# Substitutions in a helical minibinder against thioredoxin

Target, thioredoxin: MRELTLYNEDNFREIERHEGVAVVRFSAPWCPPCQMSEDIFNHFAEQIESDIKVGKVNVDLAPVLTTKYEIWGMPSVLMFKDGQLVQRIPGVKSAGFYQQALLELKKGQ

Starting binder: SLRAAIRRHLRPVVRRVLGFYRREMVRFLDEAGGRVDDEEIDRRFAEVTAEGRELARELLREARRDLERELAAAQ

Predicted structure:
Amino acid sequence: MRELTLYNEDNFREIERHEGVAVVRFSAPWCPPCQMSEDIFNHFAEQIESDIKVGKVNVDLAPVLTTKYEIWGMPSVLMFKDGQLVQRIPGVKSAGFYQQALLELKKGQ
Amino acid sequence: SLRAAIRRHLRPVVRRVLGFYRREMVRFLDEAGGRVDDEEIDRRFAEVTAEGRELARELLREARRDLERELAAAQ
Repeated sequence: MRELTLYNEDNFREIERHEGVAVVRFSAPWCPPCQMSEDIFNHFAEQIESDIKVGKVNVDLAPVLTTKYEIWGMPSVLMFKDGQLVQRIPGVKSAGFYQQALLELKKGQ
Repeated sequence: SLRAAIRRHLRPVVRRVLGFYRREMVRFLDEAGGRVDDEEIDRRFAEVTAEGRELARELLREARRDLERELAAAQ
């Protein structure tokens, strides 16, 4: 069972300094599309390699990150490679969509 | 500290823009009556977030001015 790290301004450098792939979901508990899609994302997260960092950010508790990454709608899934944001996936998507995006990121696409 | 001041000025901006997002998406889903496919959700999401981005731009400009005023007063 995979536990998702809760990131905020105090520990997000772990993502920005990570050598490898990281996937971070920005959401809020009051957000209806976030509620609709949480199980989909958790299922995706359990299917991916253990060396990929996977985590979440509560936008209410992380205003600097929310502003920096321009999260003006939720959910938003951001994918990082070697600390650089390389994929932004706004809205509700299927687990297959996230899996395909991750595959493209690993290929350098 | 400067970090704390930045957070203090950004928190209201985030709450206000995402409050706008929340109200628009809740209204949209209520009005759709349960027959909304993923494409319609994505389209509305894109429209609302584009409007939210413009609101954020204005509010961040105001927050920057307020922060600068606060820092100048502390000198």

The site centers on the thioredoxin loop that carries W72, G73 and M74. Around it lie the target's W30, C31 and P32, a helical stretch from V59 to T67, and charged residues including E9 and K93. The 75-residue binder meets this surface with two helices. All structures and binding effects described here are computed predictions, not measurements.

Each mutant is compared with the baseline, meaning the best design up to that point.

## R11A

Q: What happens when R11, in the binder's first helix, shrinks to alanine?

A: The substitution is predicted to strengthen binding, and it enters the baseline. Both residues touch target P63, so the contacts do not explain the gain. A methyl group may simply suit the proline ring better than a long, charged chain does.

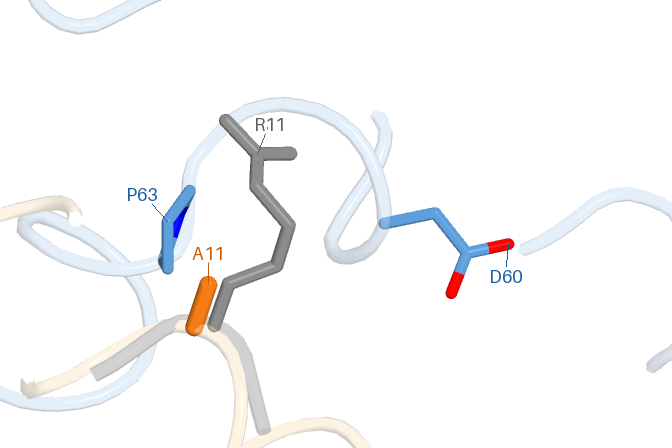
R11A near target D60 and P63, with the old side chain in gray, the new one in orange and target residues in blue. Here and below, any dashes link polar atoms that lie close in one sampled model; the text goes by what most predictions agree on, which may be fewer bonds.

## A56L

Q: How does leucine fare in place of A56, in the binder's second helix?

A: It is computed to be strongly unfavorable, so alanine stays. A56 rests against target W72, whereas the mutant cannot be placed reliably on the target. The likely reason is that leucine needs more room than the tryptophan leaves.

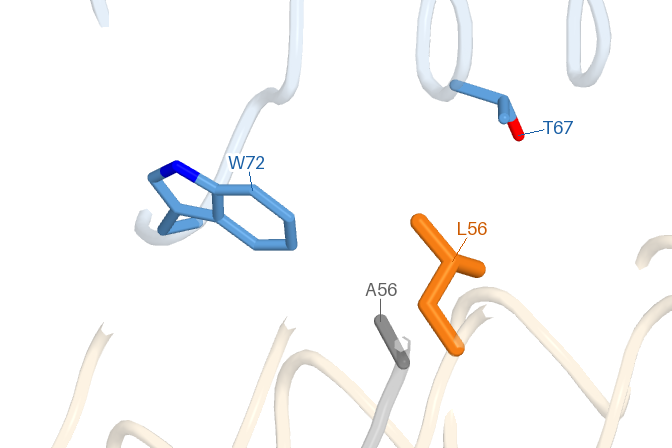
A56L beside target T67 and W72.

## R53Y

Q: What does tyrosine do in place of the binder's R53, in the second helix?

A: Predicted binding is about the same, and the baseline keeps arginine. R53 lies against target W72. Tyrosine does too, and it also meets target E70 with a hydrogen bond. That bond may be worth little because it replaces bonds to water.

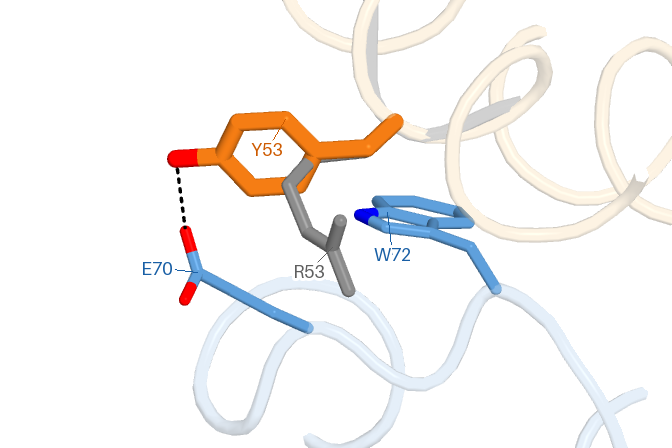
R53Y with target E70 and W72.

## Y21H

Q: What if the binder's Y21, in the first helix, becomes histidine?

A: The mutant comes out ahead in the prediction and becomes the baseline. Tyrosine contacts target W30, G73 and M74 and hydrogen-bonds to the M74 backbone. Histidine gives up that bond and sits against target W72 and G73, while binder L18 also reaches G73. The smaller ring may let the helix settle more comfortably on the loop.

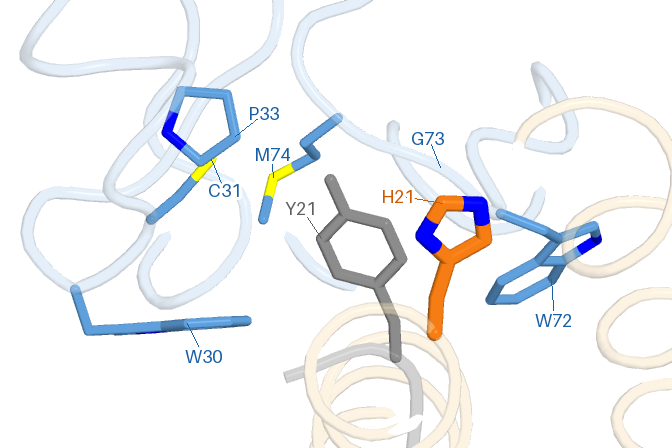
Y21H among target W30, C31, P33, W72, G73 and M74.

## L60P

Q: What is the effect of proline at the binder's L60, in the second helix?

A: It is expected to hurt severely and is not kept. Leucine leans on target T67, while proline has no lasting contact with the target. Proline also lacks the backbone NH needed for helical hydrogen bonding, so it may distort the helix. A new salt bridge between binder R15 and target D60 does not compensate.

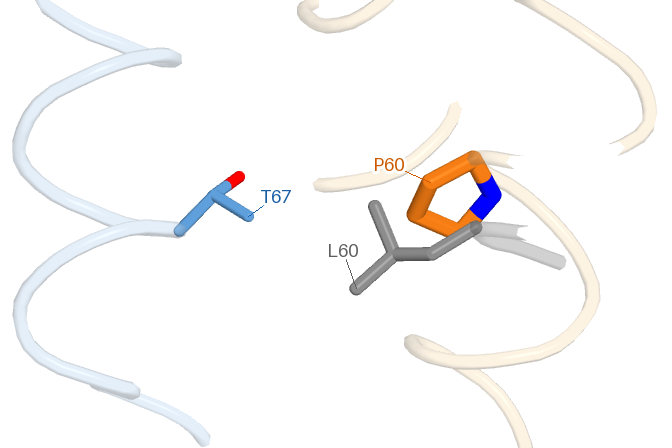
L60P next to target T67.

## G52S

Q: How does the binder respond when G52, in the second helix, becomes serine?

A: The substitution is computed to be neutral, and glycine remains. Serine reaches target W72, which glycine does not consistently touch, but this small contact apparently adds little.

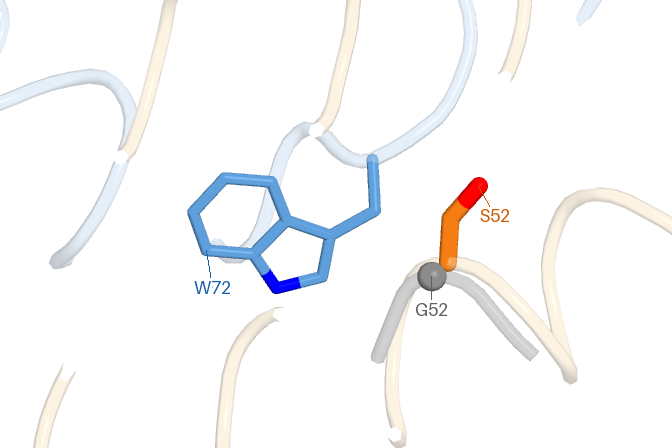
G52S beside target W72.

## R7N+V17S+T49S

Q: What follows from combining R7N and V17S in the binder's first helix with T49S in its second?

A: Together they are predicted to weaken binding greatly, and none is retained. In the baseline, R7 forms salt bridges with target E9 and D10 and touches P63, while binder V17 and T49 both contact target W72. The mutant yields no trustworthy bound model. Losing charge pairing along with nonpolar cover for the tryptophan is a plausible cause, but the blame cannot be divided.

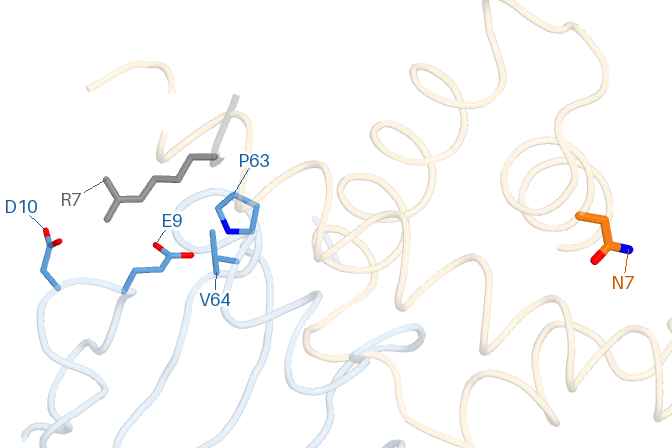
R7N near target E9, D10, P63 and V64, with the mutant superimposed on the earlier design's pose.

## A56Q

Q: What about glutamine at the binder's A56?

A: This mutant comes out far behind in the prediction, so A56 stays. Glutamine trades alanine's nonpolar contact with target W72 for a hydrogen bond to it. Meanwhile binder V14 loses target W72, and binder F45 loses target M74. Since both leucine and glutamine fare badly here, size is probably the problem, whatever the polarity.

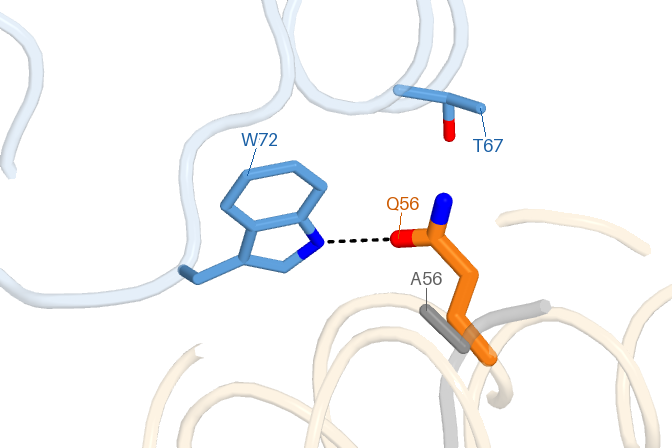
A56Q with target T67 and W72.

## L10A

Q: What comes of trimming the binder's L10, in the first helix, to alanine?

A: Little change in binding is predicted, and the baseline keeps leucine. L10 touches target V64 and T67, whereas alanine touches target P63, and binder R7 adds close contact with target E9. Leucine's bulk seems dispensable here, or else the new contacts offset its loss.

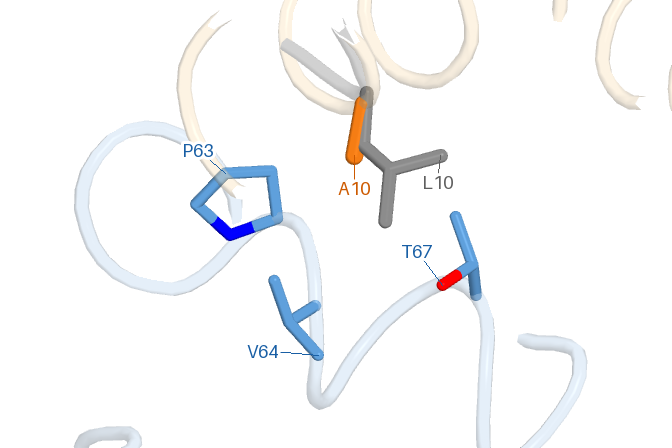
L10A facing target P63, V64 and T67.

## R15Q+L18F+F45N

Q: How does the binder fare with R15Q and L18F in its first helix and F45N in its second?

A: The combination is predicted to diminish binding and is dropped. Q15 loses arginine's faint contact with target D60. F18 keeps most of leucine's partners but exchanges target G73 for T66. F45 covers target G73, M74, P90 and G91, whereas N45 touches target P33 and hydrogen-bonds to the M74 backbone.

Elsewhere, binder L29, D38 and I41 gain target P32, P33 or M36 as neighbors, but binder H21 loses target G73, and the salt bridge from binder D42 to target K93 disappears. Removing the aromatic ring from a largely nonpolar patch may drive this shift, though no mutant isolates it.

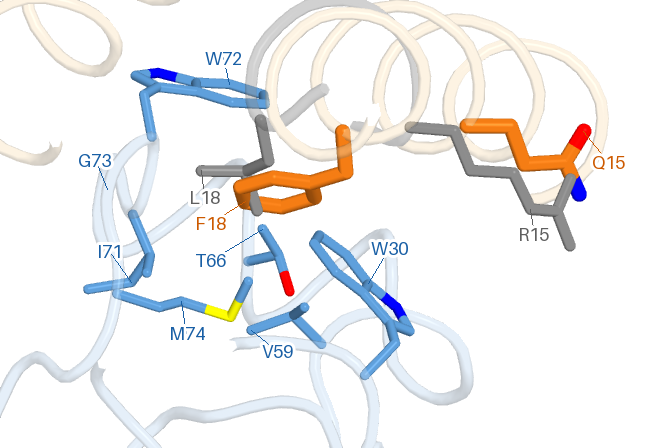
L18F and R15Q, with target W30, V59, T66 and I71 through M74.

## M25W

Q: What if tryptophan replaces M25, in the binder's first helix?

A: The substitution is computed to be unfavorable, and methionine stays. M25 has no persistent target contact, while tryptophan reaches target P32 and P33. Binder L18, however, trades target W72 and G73 for D60. Binder H21 also loses target G73, although it gains W30 and a hydrogen bond to the W72 backbone. The large ring seems to win its contacts at the expense of the fit on the central loop.

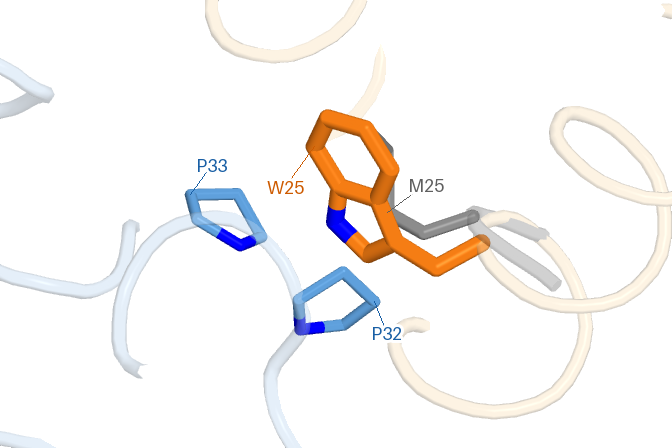
M25W near target P32 and P33, with the old binder superimposed on the new pose.

## G52A

Q: How does alanine compare with glycine at binder position 52?

A: The two come out level in the prediction, so G52 remains. Alanine adds only a grazing contact with target W72. As with serine, a small side chain here appears tolerated but unnecessary.

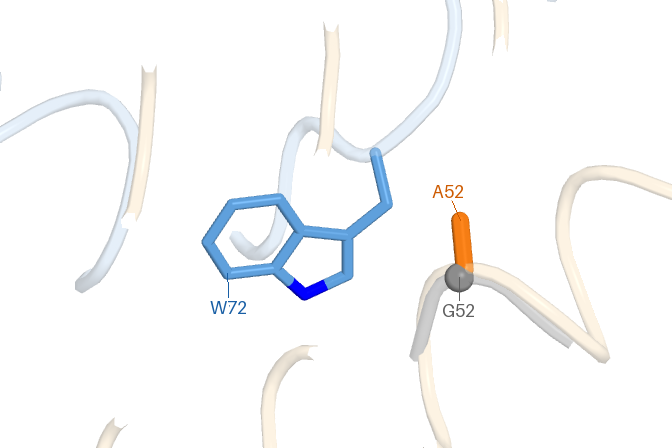
G52A next to target W72.

## R15Q+R22T+V36A

Q: What happens when R15Q and R22T, in the binder's first helix, accompany V36A in its loop?

A: This set is predicted to boost binding, and all three substitutions join the baseline. R22 touches target W30, while T22 touches both W30 and C31. Binder V26 gains target P32, though binder L18 loses target W30. Position 15 only brushes target D60 before and after, and position 36 has no stable target contact either way. The compact threonine may allow a closer approach near target P32, but its share of the gain is not isolated.

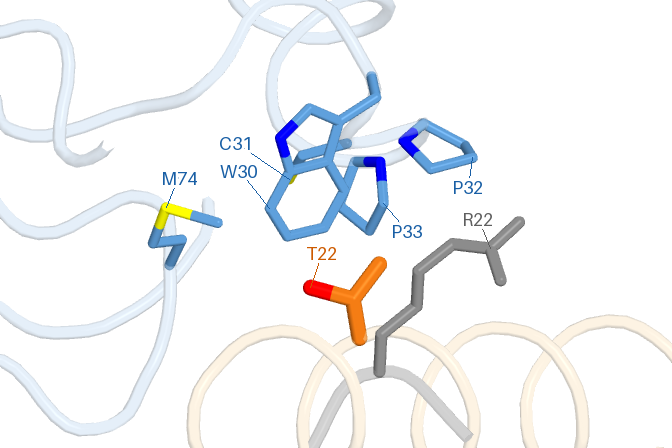
R22T among target W30, C31, P32, P33 and M74.

## E58P

Q: What does proline do at E58, in the binder's second helix?

A: It is expected neither to help nor to hurt, and glutamate is kept. Neither residue engages the target, and binder R7 adds close contact with target E9. Unlike L60P, this proline removes no interface side chain, which may explain part of the difference.

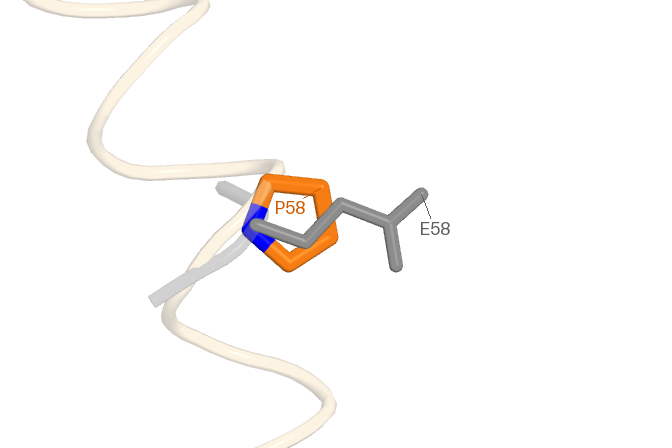
E58P, with no target residue close enough to draw.

## R53M

Q: What if the binder's R53 becomes methionine?

A: Computed binding is essentially unchanged, so arginine stays. Both side chains lie along target W72. Taken with the tyrosine mutant, this suggests that the position can supply its contact through several large side chains and does not need a charge.

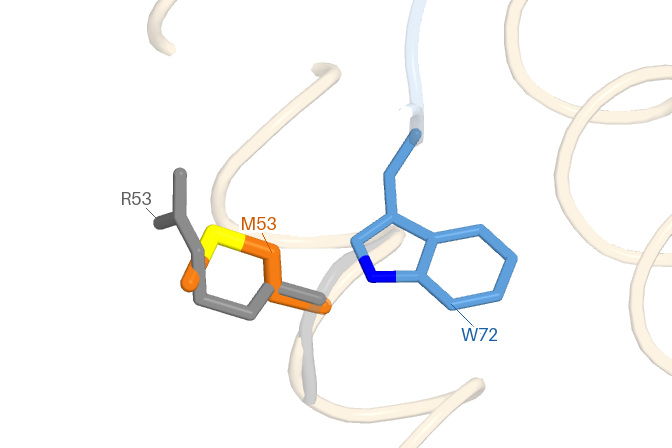
R53M alongside target W72.

## A11R+T22R+T49N

Q: What results when arginine returns to binder positions 11 and 22, and T49 becomes asparagine?

A: Binding is predicted to weaken sharply, and the baseline stands. R11 still touches target P63 and adds a hydrogen bond to the D60 backbone. R22 keeps target W30 but loses C31. N49 exchanges threonine's contact with target W72 for a hydrogen bond to the G73 backbone. Binder V14 also loses target V59 and W72, and binder V26 loses target P32. The new hydrogen bonds apparently cannot repay the lost nonpolar contact, though no single substitution can be held responsible.

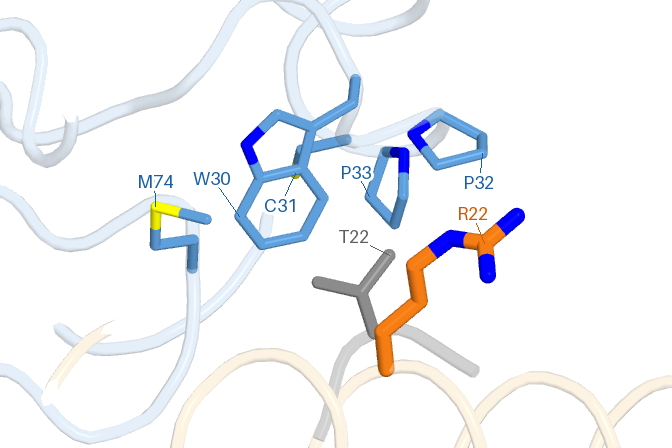
T22R with target W30, C31, P32, P33 and M74.

## The final design

The best design in the series carries R11A+R15Q+Y21H+R22T+V36A. It comes out far ahead of the start in the prediction, and its interface is modelled with confidence.

Final binder: SLRAAIRRHLAPVVQRVLGFHTREMVRFLDEAGGRADDEEIDRRFAEVTAEGRELARELLREARRDLERELAAAQ

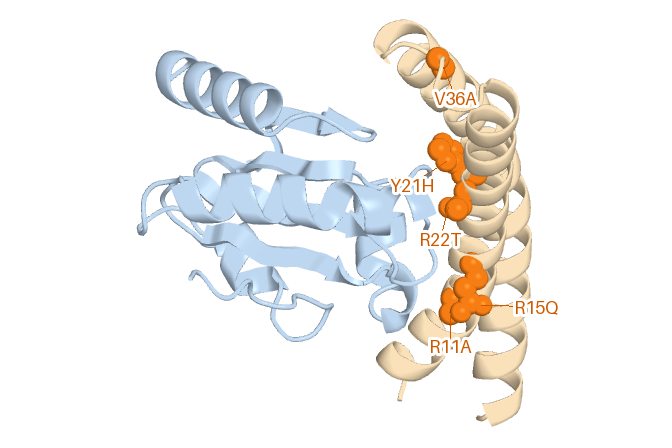
The whole final complex, with the target in pale blue, the binder in pale orange and the side chains that differ from the start as orange spheres.

## What thioredoxin wants from a binder

The predictions favor a snug, mostly nonpolar enclosure of target W72, built from binder V14, V17, L18, H21, T49, R53 and A56. They prefer alanine at 56, histidine over tyrosine at 21, and alanine over arginine at 11, opposite target P63. Binder position 53 accepts arginine, tyrosine or methionine, and positions 10 and 52 tolerate the small residues tried.

Around that core, the favored design sets aromatic F45 against target G73, M74, P90 and G91, compact T22 and V26 against target W30 through P32, and nonpolar L60 against target T67. Binder R3, R7 and D42 pair with the opposite charges of target D10, E9 and K93, respectively. Support for binder R7, V17, L18, T22, F45 and T49 comes only from contacts and combined substitutions, so it is less certain.

The predictions argue against larger side chains at binder position 56, tryptophan at 25 and proline at 60. They also disfavor new hydrogen bonds or peripheral contacts that come at the cost of the close fit around the target's W72 loop.